Scientist: The target is the 50S ribosomal protein L25 from Buchnera aphidicola.

Target sequence: MIIIYGEERIHTGKSASRRLRKNNNQIPSIIYGPKKPILHISLDHNTVFHLQQNNNFNNCLLTIKIAHKSYVVSVHAVQRHCFKKKILHIDFLYQ

Starting minibinder: GEDEQNEINETFIEYREEQAEWIQEELAGLDYEEYAEKIKEYIRAIYKMAVREVKERRAARAAAQ

Structure prediction before any mutation:
Amino acid sequence: MIIIYGEERIHTGKSASRRLRKNNNQIPSIIYGPKKPILHISLDHNTVFHLQQNNNFNNCLLTIKIAHKSYVVSVHAVQRHCFKKKILHIDFLYQ
Amino acid sequence: GEDEQNEINETFIEYREEQAEWIQEELAGLDYEEYAEKIKEYIRAIYKMAVREVKERRAARAAAQ
């Protein structure tokens, strides 16, 4: 079972997302699914990058922990930089 | 090139984040399989929109020279 710690995002939108990636080395991400609210979160880039090198990140269930709550999710979409080894954004689907 | 692809990626992410709540309102009532498939359709549509926007933007810049 893969567990990832993240934080709920207070500021969203173009400028905030760009600052997260550039200044804080974070990945802006969204969790969504039927009958549940959308959650905008941030994850540590290096943690996620390392996890995907262990090859099951995109194909298995993950637990994302935000403060005292846990969300079981799967990876639904990943946006990557075209030539840098950098993850730009991840969509997660509630399980 | 690489600069164009980076501009597309940033535009796509902006659109994806801007449309997240609207898409959720549209799809929240679907069952899980339908939701997952429909979301992929929306993601693909947003990407095409971002590509079109960036290509139009770049063409306009070139024409203004």

Colleague: Every structure and outcome here is a computed prediction, and none is a laboratory measurement.

Scientist: With that starting design as the baseline, what does E17M do in the binder's first helix?

Colleague: It is predicted to impair binding. E17 forms a salt bridge with target R9 and hydrogen bonds to target H40 and H89. Methionine has no charge and is a poor hydrogen-bond partner, which probably matters here, though its own placement is uncertain.

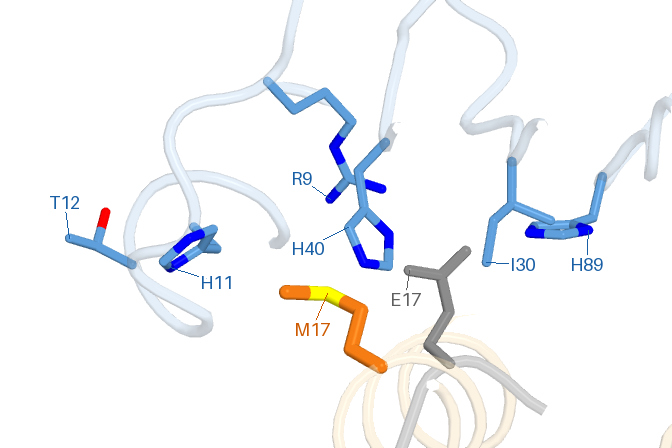
E17M near target R9, H40 and H89, with the old side chain gray, the new one orange and target residues blue. These views use one predicted model apiece and draw its polar contacts as dashes; the text goes by what most predictions agree on, which may be fewer bonds.

Scientist: What about I43Y, in the second helix?

Colleague: That is predicted to be harmless, with no real gain. Isoleucine only grazes the target, whereas tyrosine reaches target Y32 and D91 and hydrogen bonds to both. Binder R16, E17 and A28 lose hydrogen bonds, however, which may cancel the benefit.

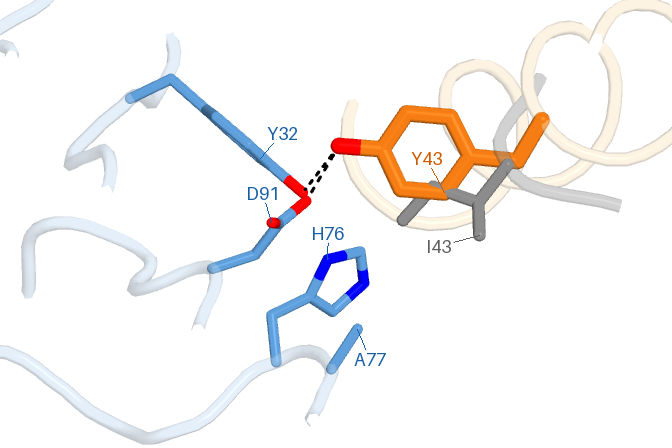
I43Y with target Y32, H76, A77 and D91.

Scientist: And Y35M, in the same helix?

Colleague: The replacement is predicted to be tolerated. Tyrosine lies against target Y32, G33, P34 and L93 and hydrogen bonds to the G33 backbone. Methionine keeps only P34 and L93, while contacts along the first helix rearrange. That hydrophobic contact may be enough.

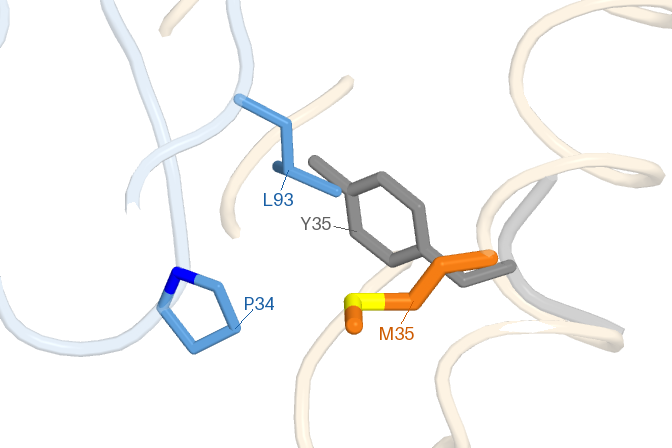
Y35M with target P34 and L93, the old binder overlaid on the new pose.

Scientist: How does E2Y fare, at the start of the first helix?

Colleague: The modelled interface is about as good as the baseline's. Glutamate rests against target F83, and tyrosine hardly reaches it, so this contact seems to contribute little.

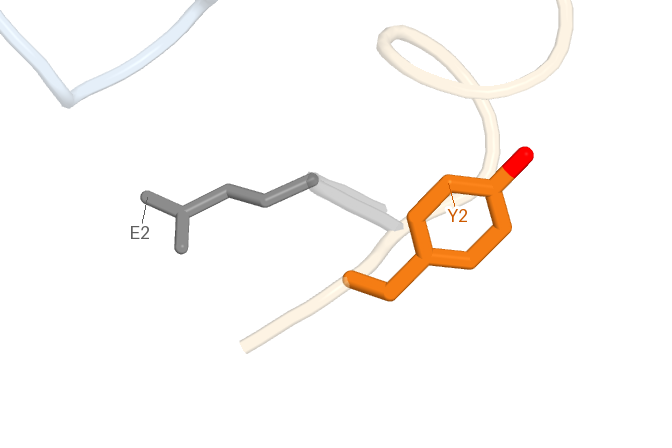
E2Y, with the old binder overlaid on the new pose and no target residue close enough to draw.

Scientist: What happens with F12N, further along that helix?

Colleague: It is predicted to be severely damaging. The phenylalanine ring lies against target Q79, and the asparagine design cannot be placed reliably. A small polar side chain presumably fails to replace the ring's broad nonpolar surface.

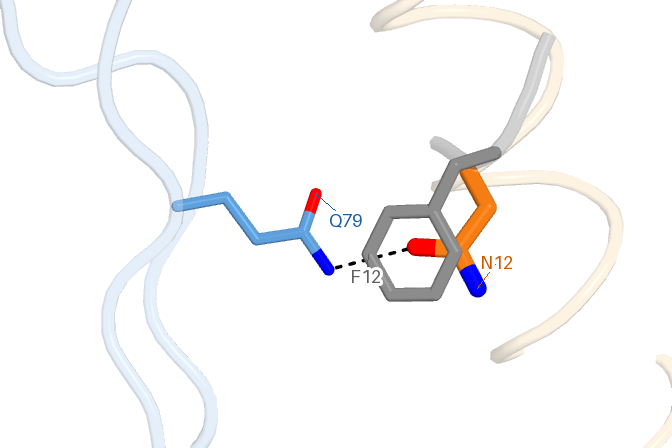
F12N with target Q79.

Scientist: And E10I, also in the first helix?

Colleague: This one is predicted to be harmless. The salt bridge to target R18 disappears, and isoleucine merely brushes target R21 and L88. Binder Y32 also loses its hydrogen bond to target Q95. Neither bond appears essential in this design.

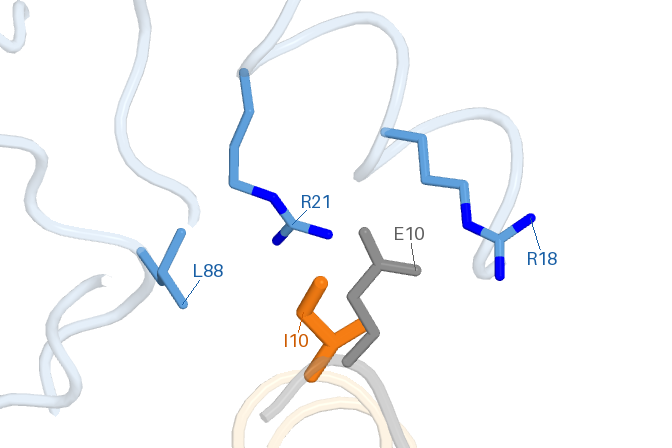
E10I with target R18, R21 and L88.

Scientist: What does Y32M do in the binder's second helix?

Colleague: It is predicted to leave binding about the same. Tyrosine covers target P34 and L93 and hydrogen bonds to Q95. Methionine gives up the bond but preserves the nonpolar contact, suggesting that the coverage matters more.

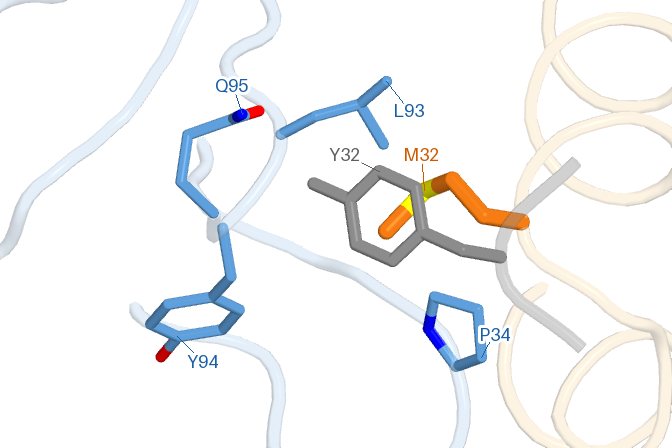
Y32M with target P34, L93, Y94 and Q95.

Scientist: And Y32A, at the same position?

Colleague: Alanine is predicted to be harmful, and the pose becomes uncertain. A methyl group is probably too short to cover target P34 and L93 as tyrosine and methionine do.

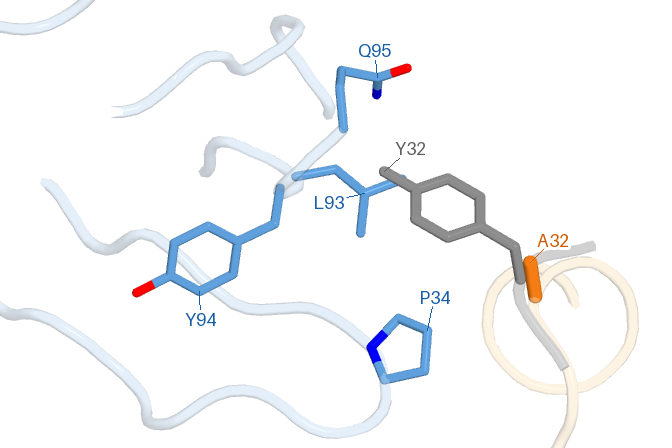
Y32A with target P34, L93, Y94 and Q95.

Scientist: How about Y35W, a turn along the helix?

Colleague: The modelled interface deteriorates, with no dependable pose to inspect. Tyrosine and flexible methionine both fit against target P34 and L93, so tryptophan's larger, rigid ring system may be too bulky.

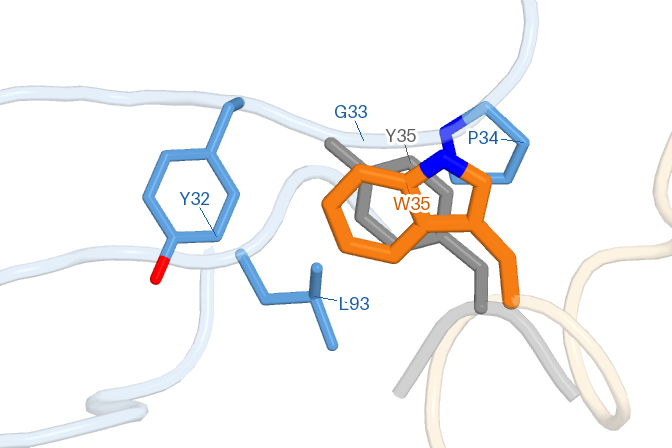
Y35W with target Y32, G33, P34 and L93.

Scientist: Back in the first helix, what about N6D?

Colleague: It is predicted to be helpful, and becomes the baseline. Aspartate keeps asparagine's hydrogen bond to target H81, though it no longer nestles against that residue. Binder E10 gains a salt bridge to target R21, and E17 trades its hydrogen bond with target H40 for one to the G13 backbone. Binder R16 loses contact with target Y32. The added negative charge plausibly suits this basic part of the target.

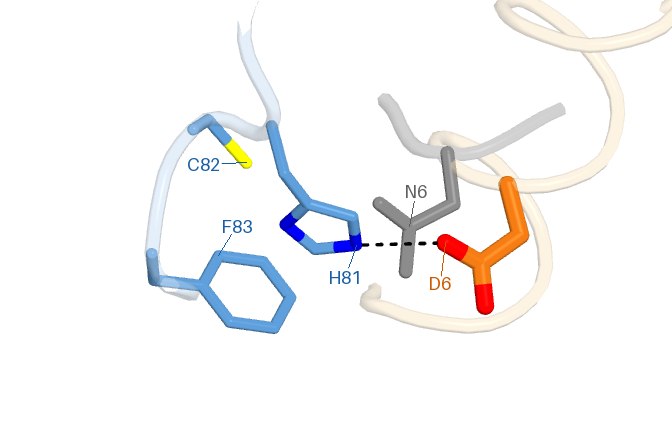
N6D with target H81, C82 and F83.

Scientist: What does E10D do on top of that?

Colleague: The modelled interface improves, so the baseline now carries N6D+E10D. Glutamate leans on target R18 and forms a salt bridge with R21, while aspartate forms salt bridges with both. Binder A20 also meets target I38. Since isoleucine was tolerated earlier, charge here looks optional, but the shorter acid seems to position it better.

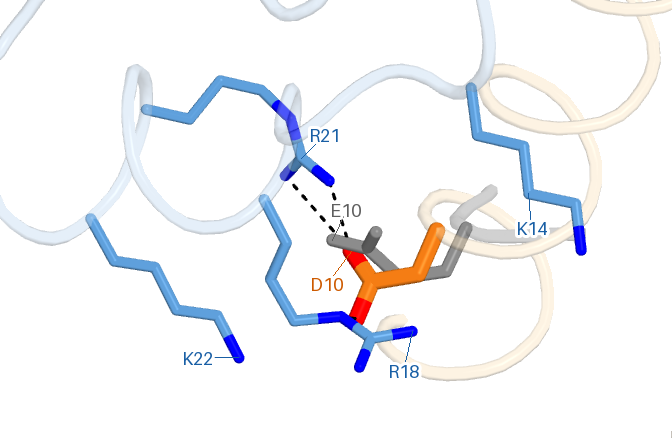
E10D with target K14, R18, R21 and K22.

Scientist: And A20T, later in the first helix?

Colleague: That is predicted to impair binding sharply. Threonine keeps alanine's contact with target I38 and adds I30, and binder R16 regains its hydrogen bond to target Y32, so the contacts do not explain the outcome. One possibility is that threonine, which branches close to the backbone, suits this helix poorly.

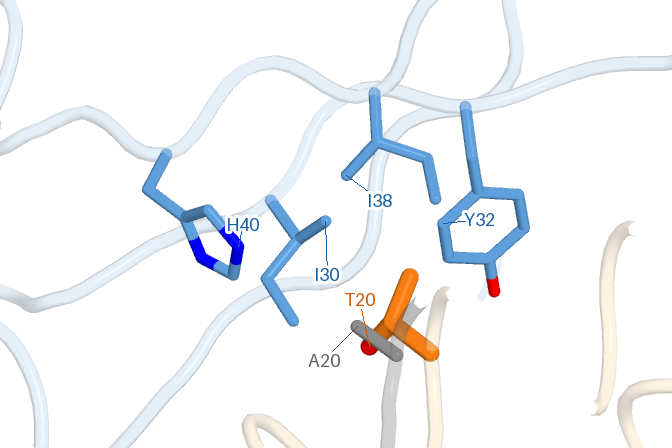
A20T with target I30, Y32, I38 and H40.

Scientist: What about L30Q, in the loop between the helices?

Colleague: It is predicted to be damaging. Both side chains only skim target P34, although binder E21 loses contact with target I38. The cause is unclear, but leucine may help hold the binder's own helices in place.

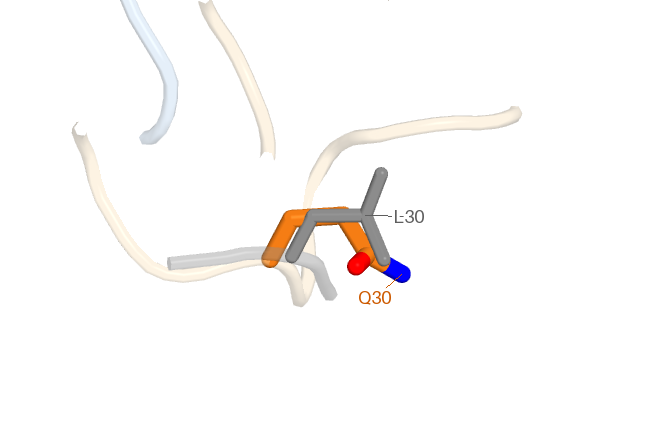
L30Q, with no target residue close enough to draw.

Scientist: How does A20Q fare in the first helix?

Colleague: Glutamine is predicted to be advantageous, and joins N6D+E10D in the baseline. It extends alanine's contact with target I38 to include target Y32. Binder E17 gains contact with target I30 and a hydrogen bond to H89, while binder Y35 loses its bond to the target's G33 backbone. Binder R16 bonds to target Y32 again, but it also does so with threonine. The difference may be glutamine's longer reach and greater ease in a helix.

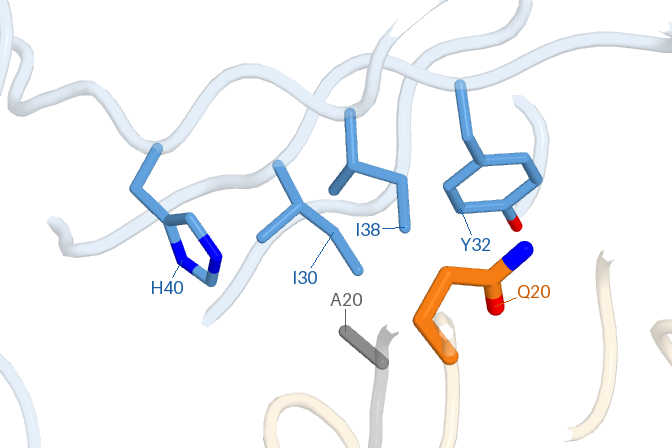
A20Q with target I30, Y32, I38 and H40.

Scientist: And Y47F, in the second helix?

Colleague: Removing the hydroxyl is predicted to be tolerated. Either ring makes only glancing contact with target Q79, so little changes at the interface.

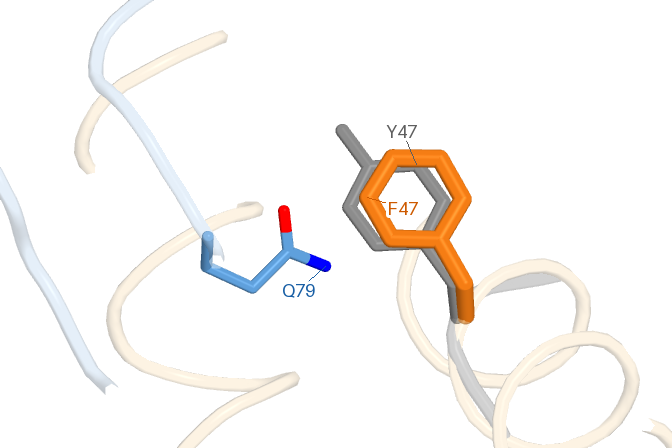
Y47F with target Q79.

Scientist: What happens with Q24M, late in the first helix?

Colleague: The modelled interface deteriorates badly. Glutamine hydrogen bonds to the backbone of target G33 and K36, whereas methionine simply rests on target I38. Nonpolar contact apparently cannot substitute for an amide anchoring that loop.

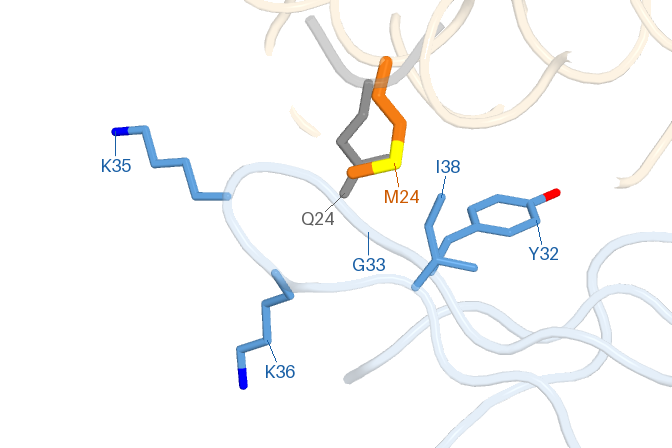
Q24M with target Y32, G33, K35, K36 and I38.

Scientist: And N9R, earlier in that helix?

Colleague: It is predicted to be very harmful. Asparagine sits against target L88, and with arginine the pose is unreliable. A long, positive side chain may be crowded here, or repelled by target R21 and K22.

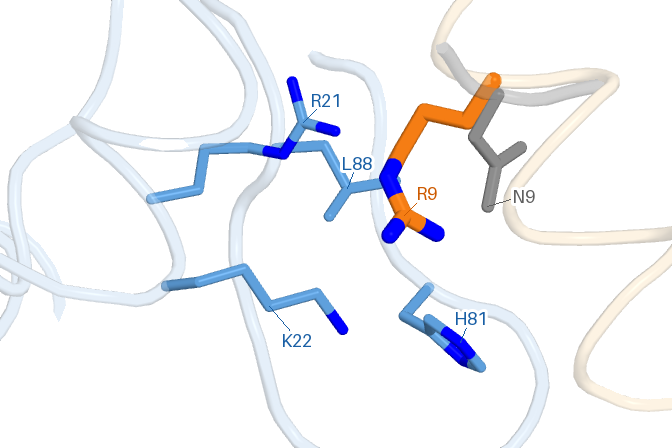
N9R with target R21, K22, H81 and L88, the variant overlaid on the earlier design's pose.

Scientist: Which design comes out best overall?

Colleague: The one carrying N6D+E10D+A20Q. It is predicted to bind far better than the starting design, and its interface is modelled with confidence.

Final sequence: GEDEQDEINDTFIEYREEQQEWIQEELAGLDYEEYAEKIKEYIRAIYKMAVREVKERRAARAAAQ

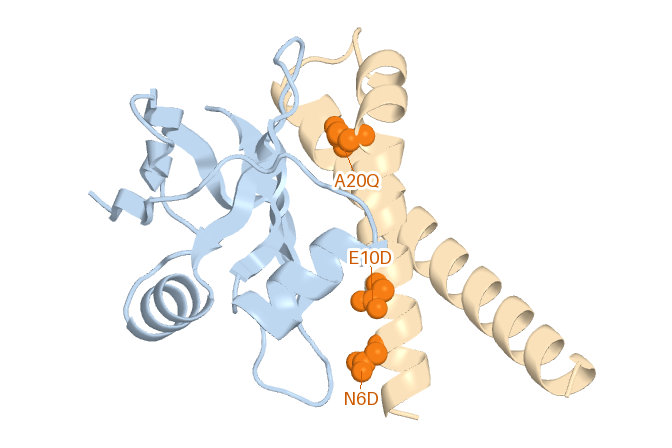
The final complex, with the target pale blue, the binder pale orange and side chains that differ from the start as orange spheres.

Scientist: So what does this target want from a binder?

Colleague: Along the binder's first helix, the predictions favor short acids at 6 and 10, facing target H81 and the R18 and R21 pair, and glutamate at 17, facing target R9 and H89. They favor keeping asparagine at 9 and phenylalanine at 12. Glutamine suits both 20, against target Y32 and I38, and 24, where it bonds to the target's loop backbone. Binder I13 against target L88 and H89, and R16 paired with target D91, also belong to the interface, though neither is varied.

On the second helix, positions 32 and 35 need enough nonpolar surface to cover target P34 and L93, and tyrosine or methionine serves at either. Positions 2, 43 and 47 accept the replacements tried without benefit.

The predictions argue against arginine at 9, asparagine at 12, methionine in place of the polar anchors at 17 and 24, threonine at 20, glutamine for the loop's leucine at 30, alanine at 32 and tryptophan at 35.